The starting design is a 64-residue minibinder that lays one strand along a strand of its target, a NUDIX domain-containing protein from Streptomyces, and rests two helices on the neighboring surface. Nothing here has been measured: the structures and all effects on binding are computed.

Target sequence: MTTVGVGVVVRDTEGRVLAGWRVKDPARPCWSLPGGHLEPGESPADAALRELREETGLVGADARPFVMVVDEWQGGTRVTTGVHVRLAAAGQPALTEPEVFARWEWLDDPRDSLFTASEHVLDAWYGRPLSAGAVARHGLGDGDGLDGPGRVDGR

Starting binder: MSEEKKVILIVKNQGADDNKELVENLKKDIKEAKEKGEKVPKNPEKVVKAVEEAFEKIEEKKKQ

The two are predicted to dock like this:
Amino acid sequence: MTTVGVGVVVRDTEGRVLAGWRVKDPARPCWSLPGGHLEPGESPADAALRELREETGLVGADARPFVMVVDEWQGGTRVTTGVHVRLAAAGQPALTEPEVFARWEWLDDPRDSLFTASEHVLDAWYGRPLSAGAVARHGLGDGDGLDGPGRVDGR
Amino acid sequence: MSEEKKVILIVKNQGADDNKELVENLKKDIKEAKEKGEKVPKNPEKVVKAVEEAFEKIEEKKKQ
């Protein structure tokens, strides 16, 4: 089965990213970006804004997809689009689904205990080397041509 | 225990929010990876078809 979802990158004023400590299945507790599956008729930007609001209460003013990651997950294909969202106003996330996320935190360059879809999106965001044979092809400027922190500061 | 590496394709979209354009970029990236002898999904045509069909179902909802 093929799933299509988003992973949302929101930064605070210090450039840290928002992550939730996910405590509900499928597996062990881990850090995960806000996100979820696209609903019928949604673009990735639409889904990112909706999921961010549903999971944290935060309202985005702008949403820009920057990467699409395709991997194999539990015998199926998983598509995850990383979407950078700029907040409409400063604020702190709310625990709207405490049975799923035990807390939200602003993390600086998180690397450990990440949900794999979030890890792939953050690798692209930070321009980190893709340890697997993962290859960004189209539009890649050689290993770091992705829309990371220093390249998304436009609109 | 699995030692197999999951193949991960990363498609730079530079703000593209059009699901059809995203699929076309995926196709290009898979084709280029094959031509360069780089890692691709074991059956890349199956992967592309699965992604295409998923996006088509999402887009078949009417604009309202």
């Amino acid at each position: 089965m093929t799933t299509v979802g988003v992973g949302v990158v929101v930064r605070d004023t210090e450039g840290r990213v928002l992550a939730g400590w996910r405590v509900k299945d499928p597996a062990r507790p881990c850090w995960s970006l806000p996100g979820g599956h696209l609903e019928p008729g949604e673009s990735p930007a639409d889904a990112a804004l909706r999921e961010l609001r549903e999971e944290t209460g935060l309202v985005g003013a702008d949403a820009r997809p920057f990467v699409m990651v395709v991997d194999e997950w539990q015998g199926g294909t998983r598509v995850t689009t990383g979407v950078h969202v700029r907040l409409a106003a400063a604020g702190q996330p709310a625990l709207t689904e405490p049975e799923v996320f035990a807390r939200w935190e602003w993390l600086d360059d998180p690397r450990d205990s990440l949900f794999t879809a979030s890890e792939h999106v953050l690798d692209a965001w930070y321009g980190r080397p893709l340890s697997a044979g993962a290859v960004a092809r189209h539009g890649l400027g050689d290993g770091d041509g992705l829309d990371g922190p220093g390249r998304v500061d436009g609109r | 225990m699995s030692e197999e590496k999951k193949v991960i394709l990363i498609v730079k979209n530079q703000g593209a929010d059009d699901n059809k354009e995203l699929v076309e970029n995926l196709k290009k990236d898979i084709k280029e990876a094959k031509e360069k002898g780089e890692k691709v999904p074991k059956n890349p045509e199956k992967v592309v078809k699965a992604v295409e069909e998923a996006f088509e179902k999402i887009e078949e909802k009417k604009k309202q």

Binder L9 and V11 make backbone hydrogen bonds with target V70 and M68, and the following loop continues past target P65. From the binder's second helix, F55 and I58 cover a hydrophobic patch around target V4. Each variant is made from the best design so far, the template, and compared with it.

The first variant carries I10T and K12E. Binder I10 lies against target V69 and L130, while K12 touches target L146 and hydrogen bonds to the backbone of G139. Predicted binding is essentially unchanged, and the template stays. Threonine keeps only L130 and glutamate just grazes target H138, so the lost contacts seem to count for little in this arrangement.

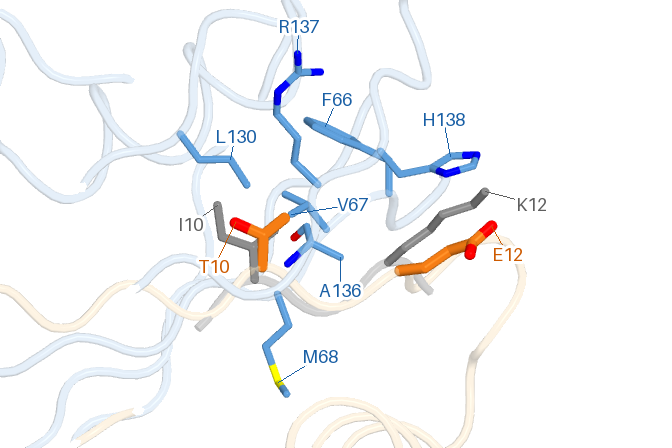
I10T and K12E near target V67, L130 and H138, with old side chains in gray, new ones in orange and target residues in blue. Dashes in these pictures mark polar contacts in a single prediction; the text follows the consensus of the predictions, so the two can differ.

Next come D17F and V51H. Binder D17, in the loop, hydrogen bonds to target S43 and A45, and V51, in the second helix, meets target V79. The pair is expected to hurt badly. No reliable complex emerges, so lost hydrogen bonds and a polar ring on a hydrophobic surface are only possible causes.

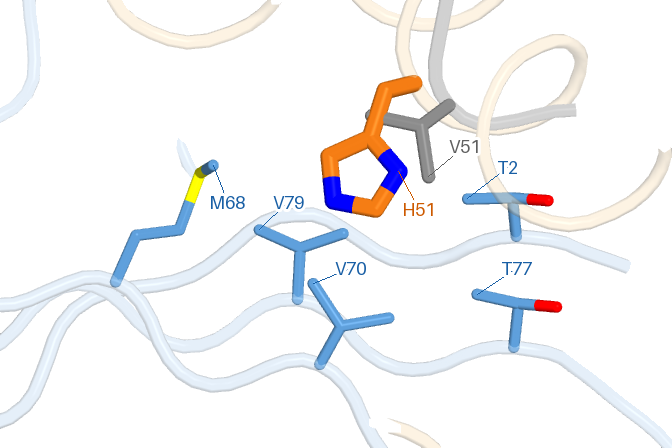
V51H laid onto the template's pose, near target T2, V70 and V79.

Another variant combines I8K, G15A and F55A. Binder I8 touches target D71 and pairs with the V135 backbone, G15 bonds to the backbone of target P65, and F55 covers target V4, M68 and V79. The modelled interaction gets much weaker, and the binder's placement becomes uncertain. Removing a large ring from a hydrophobic patch is a plausible cause, though it is not isolated.

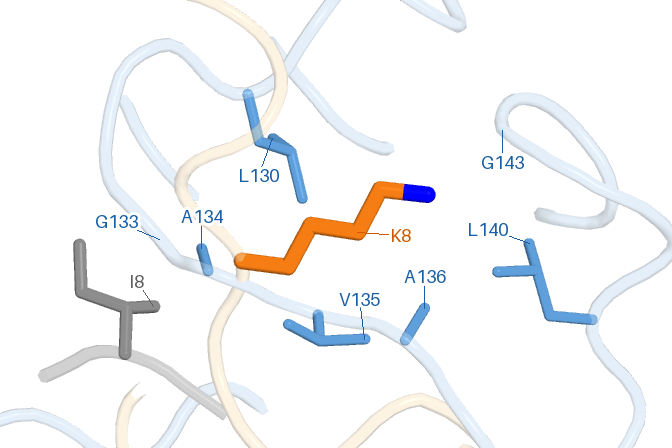
I8K laid onto the template's pose, near target L130, V135 and A136.

I8K is then joined by G15I and K39F. Binder I8 and G15 hold the contacts just described, while K39 sits in a loop with no lasting target partner. Predicted binding is reduced, with no dependable structure to inspect. Glycine permits backbone shapes that other residues resist, so replacing G15 may strain the loop here and in the previous variant.

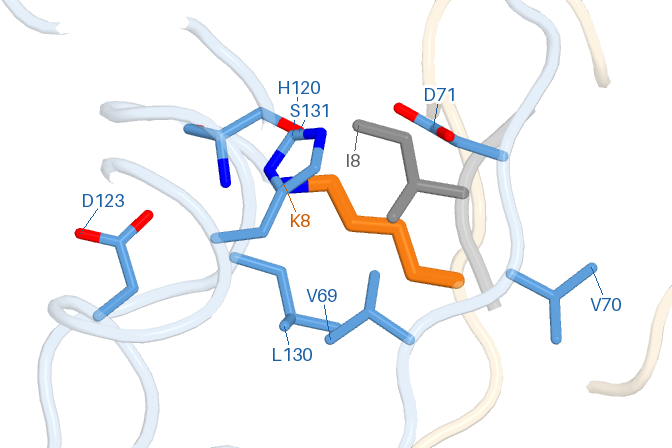
I8K with target V70, D71, H120 and D123.

V11Y, D17L and E38Y alter three regions of the binder. V11 pairs with target M68, D17 bonds to target S43 and A45, and E38 forms a salt bridge with target R137. The combination is computed to be unfavorable. Neutral tyrosine cannot keep a salt bridge, but the complex is too uncertain to assign blame.

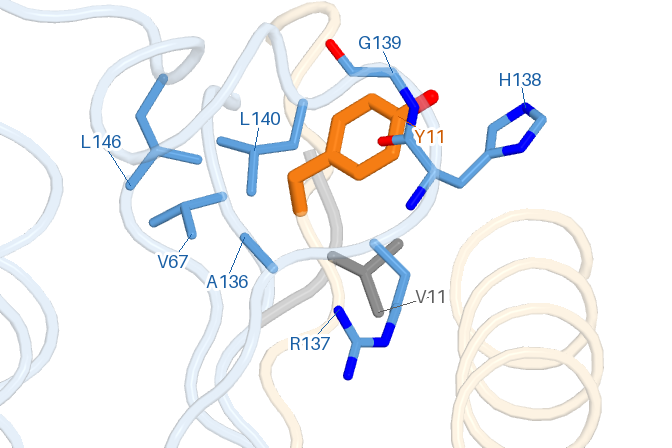
V11Y laid onto the template's pose, near target V67, R137 and H138.

Now consider V7L, I8K and N13I. Binder V7 only brushes target V70 and D71, I8 pairs with target V135, and N13 hydrogen bonds to the backbone of target F66 and V67. Predicted binding is greatly improved, and this variant becomes the template.

The binder shifts: L7 reaches target H120, K8 makes a backbone bond with target V70, and I13 makes one with target F66 while lying against F66, V67 and M68. Binder I10 and K12 also gain contacts, with target H120 and A124 respectively. The likely benefit is more complete strand pairing with hydrophobic cover, although no single change can be credited.

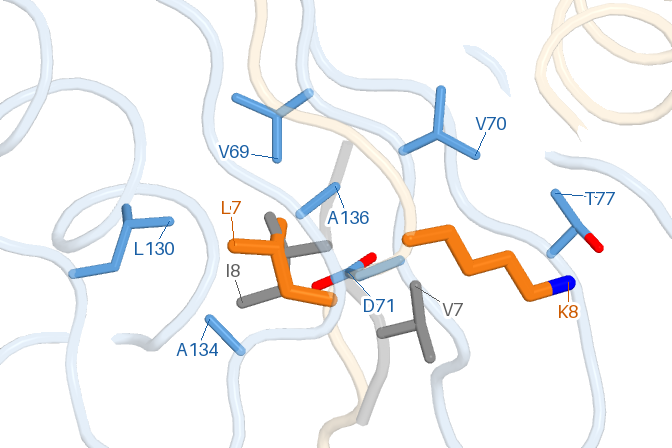
I8K and V7L with target V69, V70 and D71.

On this template, Q14D and L26A replace two binder residues with only glancing contacts, Q14 in the loop at target P65 and L26 in the first helix at target M68. The modelled interaction gets far weaker. D14 gains a salt bridge with target R64, but binder I10, K12 and I13 lose target H120, A124 and M68 respectively. Perhaps the leucine supports the fold that presents the strand.

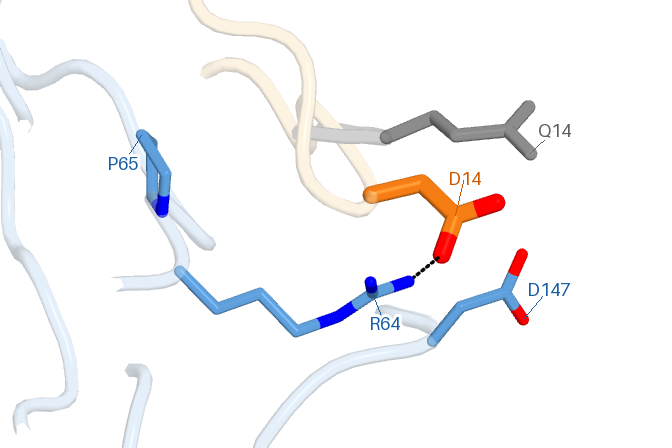
Q14D with target R64, P65 and D147.

K5D and K12E reverse two charges. Binder K5 has no persistent target contact, and K12 rests on target A124. These changes are expected to hurt greatly. E12 moves to target L140, and the shifted binder loses the backbone bonds from its K6 and K8 to target E72 and V70. K8 pairs with target V135 instead, suggesting a slide back toward the starting arrangement.

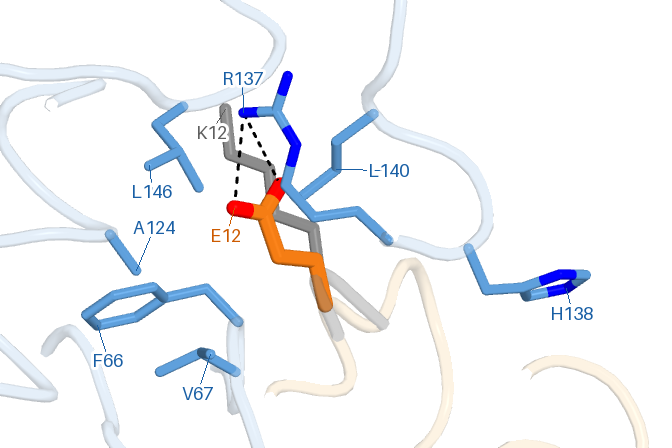
K12E with target A124, R137 and L140.

F55A and E59F both fall in the second helix. Binder F55 now nestles among target V4, L38, P44 and M68, while E59 skims target E42. Predicted binding is sharply reduced. Alanine scarcely reaches M68, F59 finds no stable partner, and the binder moves, losing its K6 and K8 backbone bonds. A ring one turn along the helix apparently cannot replace the one in the patch.

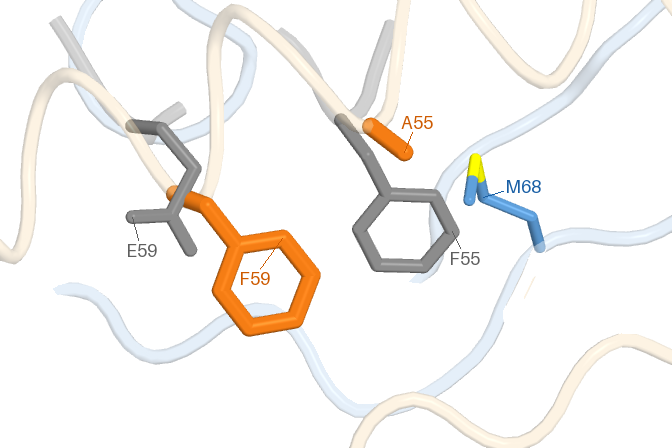
F55A and E59F near target M68, with the old binder laid onto the new pose.

A16I and F55Q change the same phenylalanine along with binder A16, a loop residue in faint contact with target P65. The result is computed to be highly unfavorable, and no clear binding mode is found. Glutamine is longer than alanine but polar, and the results with both are consistent with a need for hydrophobic bulk at position 55.

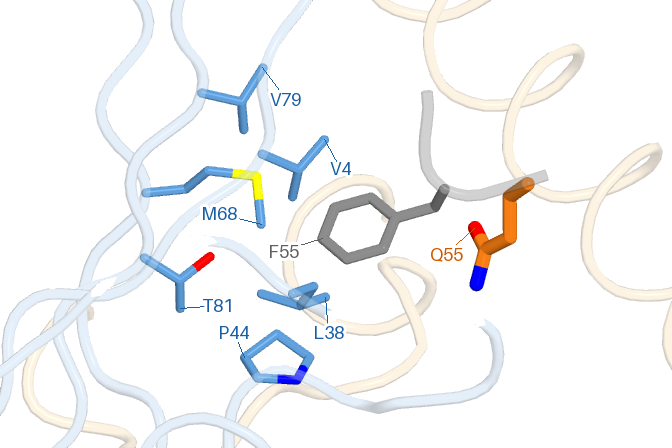
F55Q laid onto the template's pose, among target V4, L38, P44 and M68.

The next variant pairs L9E with K39N. Binder L9 both lies against target V70 and bonds to its backbone, whereas K39 has no regular partner. The modelled interaction gets much weaker. The binder cannot be placed with confidence, but partly burying a charge within the paired strand would plausibly be costly.

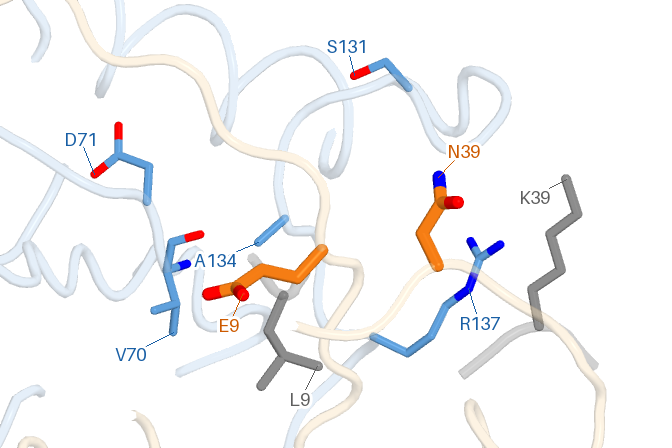
L9E and K39N with target V70, D71 and R137.

I10T and K12E return, accompanied by K28E. Binder I10 now touches target V67, V69, H120 and L130, K12 touches target A124, and K28, in the first helix, makes no sustained contact. Predicted binding is greatly reduced, without a trustworthy pose. The first two changes were tolerated in the starting design, so either the shifted strand depends more on these side chains or the extra charge reversal matters.

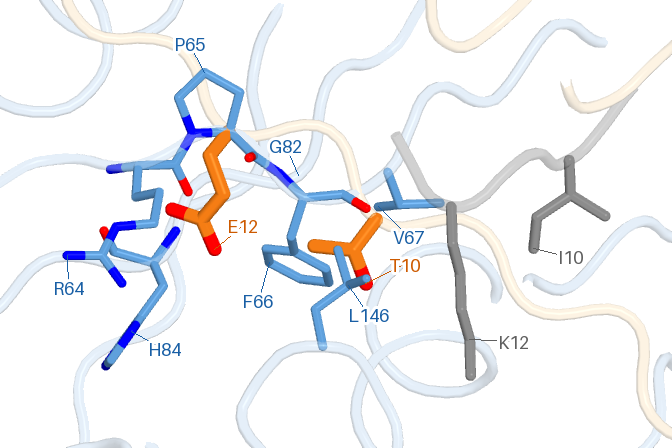
I10T and K12E laid onto the template's pose, near target P65, F66 and V67.

K12E is also tried with I30V and K61Q. Binder K12 has its contact with target A124, and neither helical residue, I30 or K61, consistently meets the target. Predicted binding is about unchanged, so the template is kept. E12 forms a salt bridge with target R137 and bonds to the backbone of A136 and H138, while Q61 reaches target P40. These new contacts may offset the loss of A124, so lysine seems dispensable at position 12 in some settings.

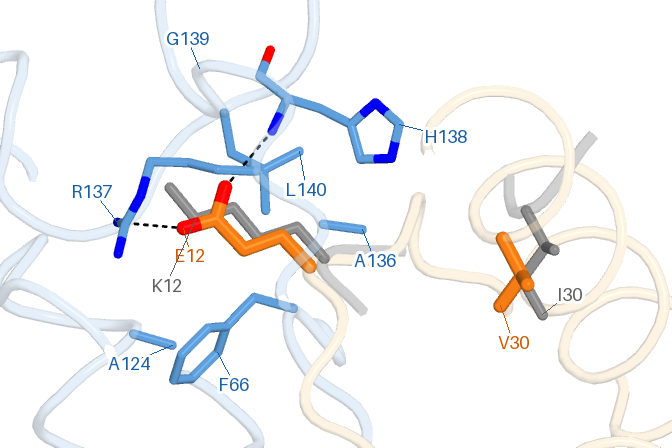
K12E and I30V with target A136, R137 and H138.

I13A and A16W shrink one loop residue and enlarge another. Binder I13 bonds to the backbone of target F66 and covers F66 through M68, while A16 hardly meets target P65. This is expected to hurt severely. A13 keeps some packing but loses M68 and the backbone bond, W16 adds no contact, and the binder's K6 and K8 bonds to target E72 and V70 disappear. Isoleucine may help hold the whole strand in register.

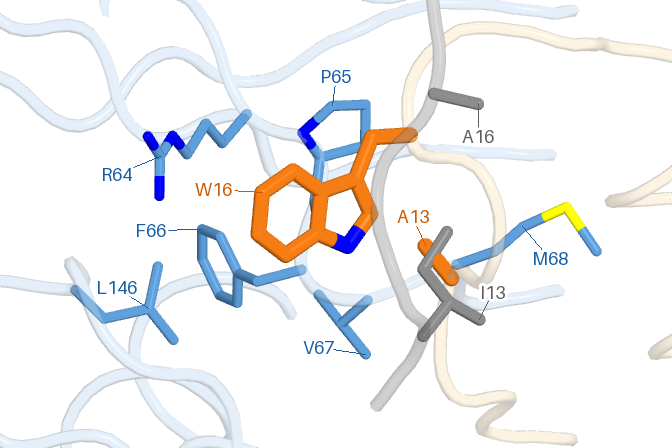
I13A and A16W with target P65, F66, V67 and M68.

A16S and K39D concern two peripheral binder residues, A16 at the edge of target P65 and K39 without a fixed partner. The pair is computed to be strongly unfavorable. S16 and D39 merely graze target P65 and V135 respectively, yet the binder shifts, K6 loses target E72, and K8 trades target V70 for V135. The local contacts do not explain this rearrangement.

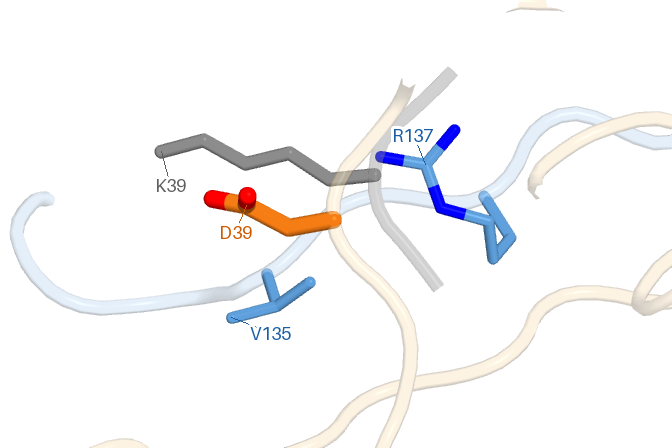
K39D near target V135 and R137, with the old binder laid onto the new pose.

Q14D and K61Q now appear together. Binder Q14 lightly touches target P65, and K61, near the end of the second helix, has no steady partner. The modelled interaction gets stronger, and both changes enter the template.

The binder shifts and Q61 settles against target P40, while D14 still only brushes P65 and shows no salt bridge with target R64. The P40 contact may contribute, although it also appeared earlier without a net gain. Since Q14D is tolerated here, suspicion for the earlier Q14D and L26A result falls mainly on L26A.

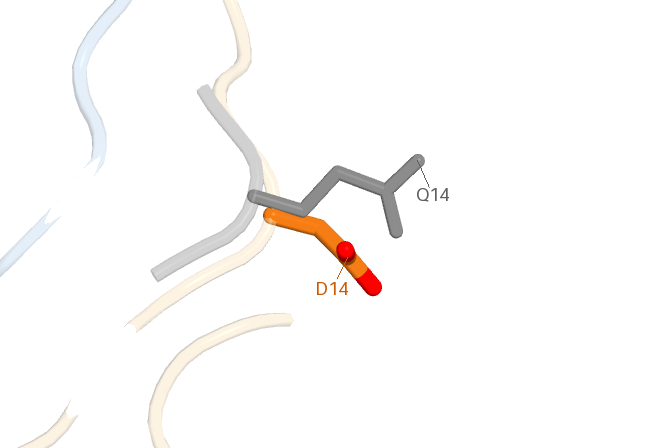
Q14D with the old binder laid onto the new pose and no target residue close enough to draw.

I10T, D17K and E45D are made on the updated template. Binder I10 lies against target V69 and H120, D17 is loosely near target S43, A45 and A63, and E45 has no lasting contact. Predicted binding is much reduced. T10 and K17 make only slight contacts, D45 makes no steady one, and the binder shifts and loses its K6 and K8 backbone bonds. A smaller, polar side chain at position 10 may anchor this arrangement poorly, though the other changes could contribute.

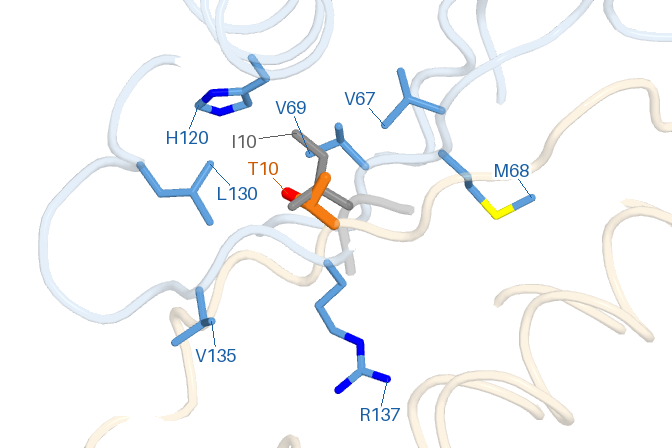
I10T with target V67, V69, H120 and V135.

The best design overall carries V7L, I8K, N13I, Q14D and K61Q. Its predicted binding is greatly improved over the start, and its interface is modelled with confidence.

Final binder: MSEEKKLKLIVKIDGADDNKELVENLKKDIKEAKEKGEKVPKNPEKVVKAVEEAFEKIEEQKKQ

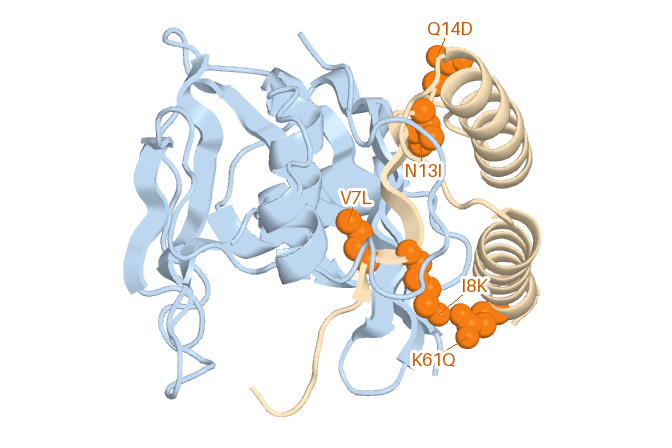
The final complex, with the target in pale blue, the binder in pale orange and side chains that differ from the start as orange spheres.

The predictions favor, above all, a binder that pairs its backbone along the target strand from P65 to E72. Binder K6 bonds to target E72, K8 and L9 to V70, V11 to M68, I13 to F66, and G15 to P65. The preferred design backs these bonds with hydrophobic side chains: binder L7 and I10 at target H120, L9 at target V70, and I13 across target P65 to M68. It also retains glycine at binder position 15.

The second anchor is the target patch of V4, L38, P44 and M68, where the predictions favor a large hydrophobic residue such as binder F55, flanked by L22, L26 and I58. At the rim, binder Q61 meets target P40. The main things to avoid are smaller or polar replacements at the hydrophobic positions, and trading strand contacts for a peripheral salt bridge. Because the changes always came in groups, these preferences are inferences, and even a change at the margin deserves a check that the modelled strand pairing survives.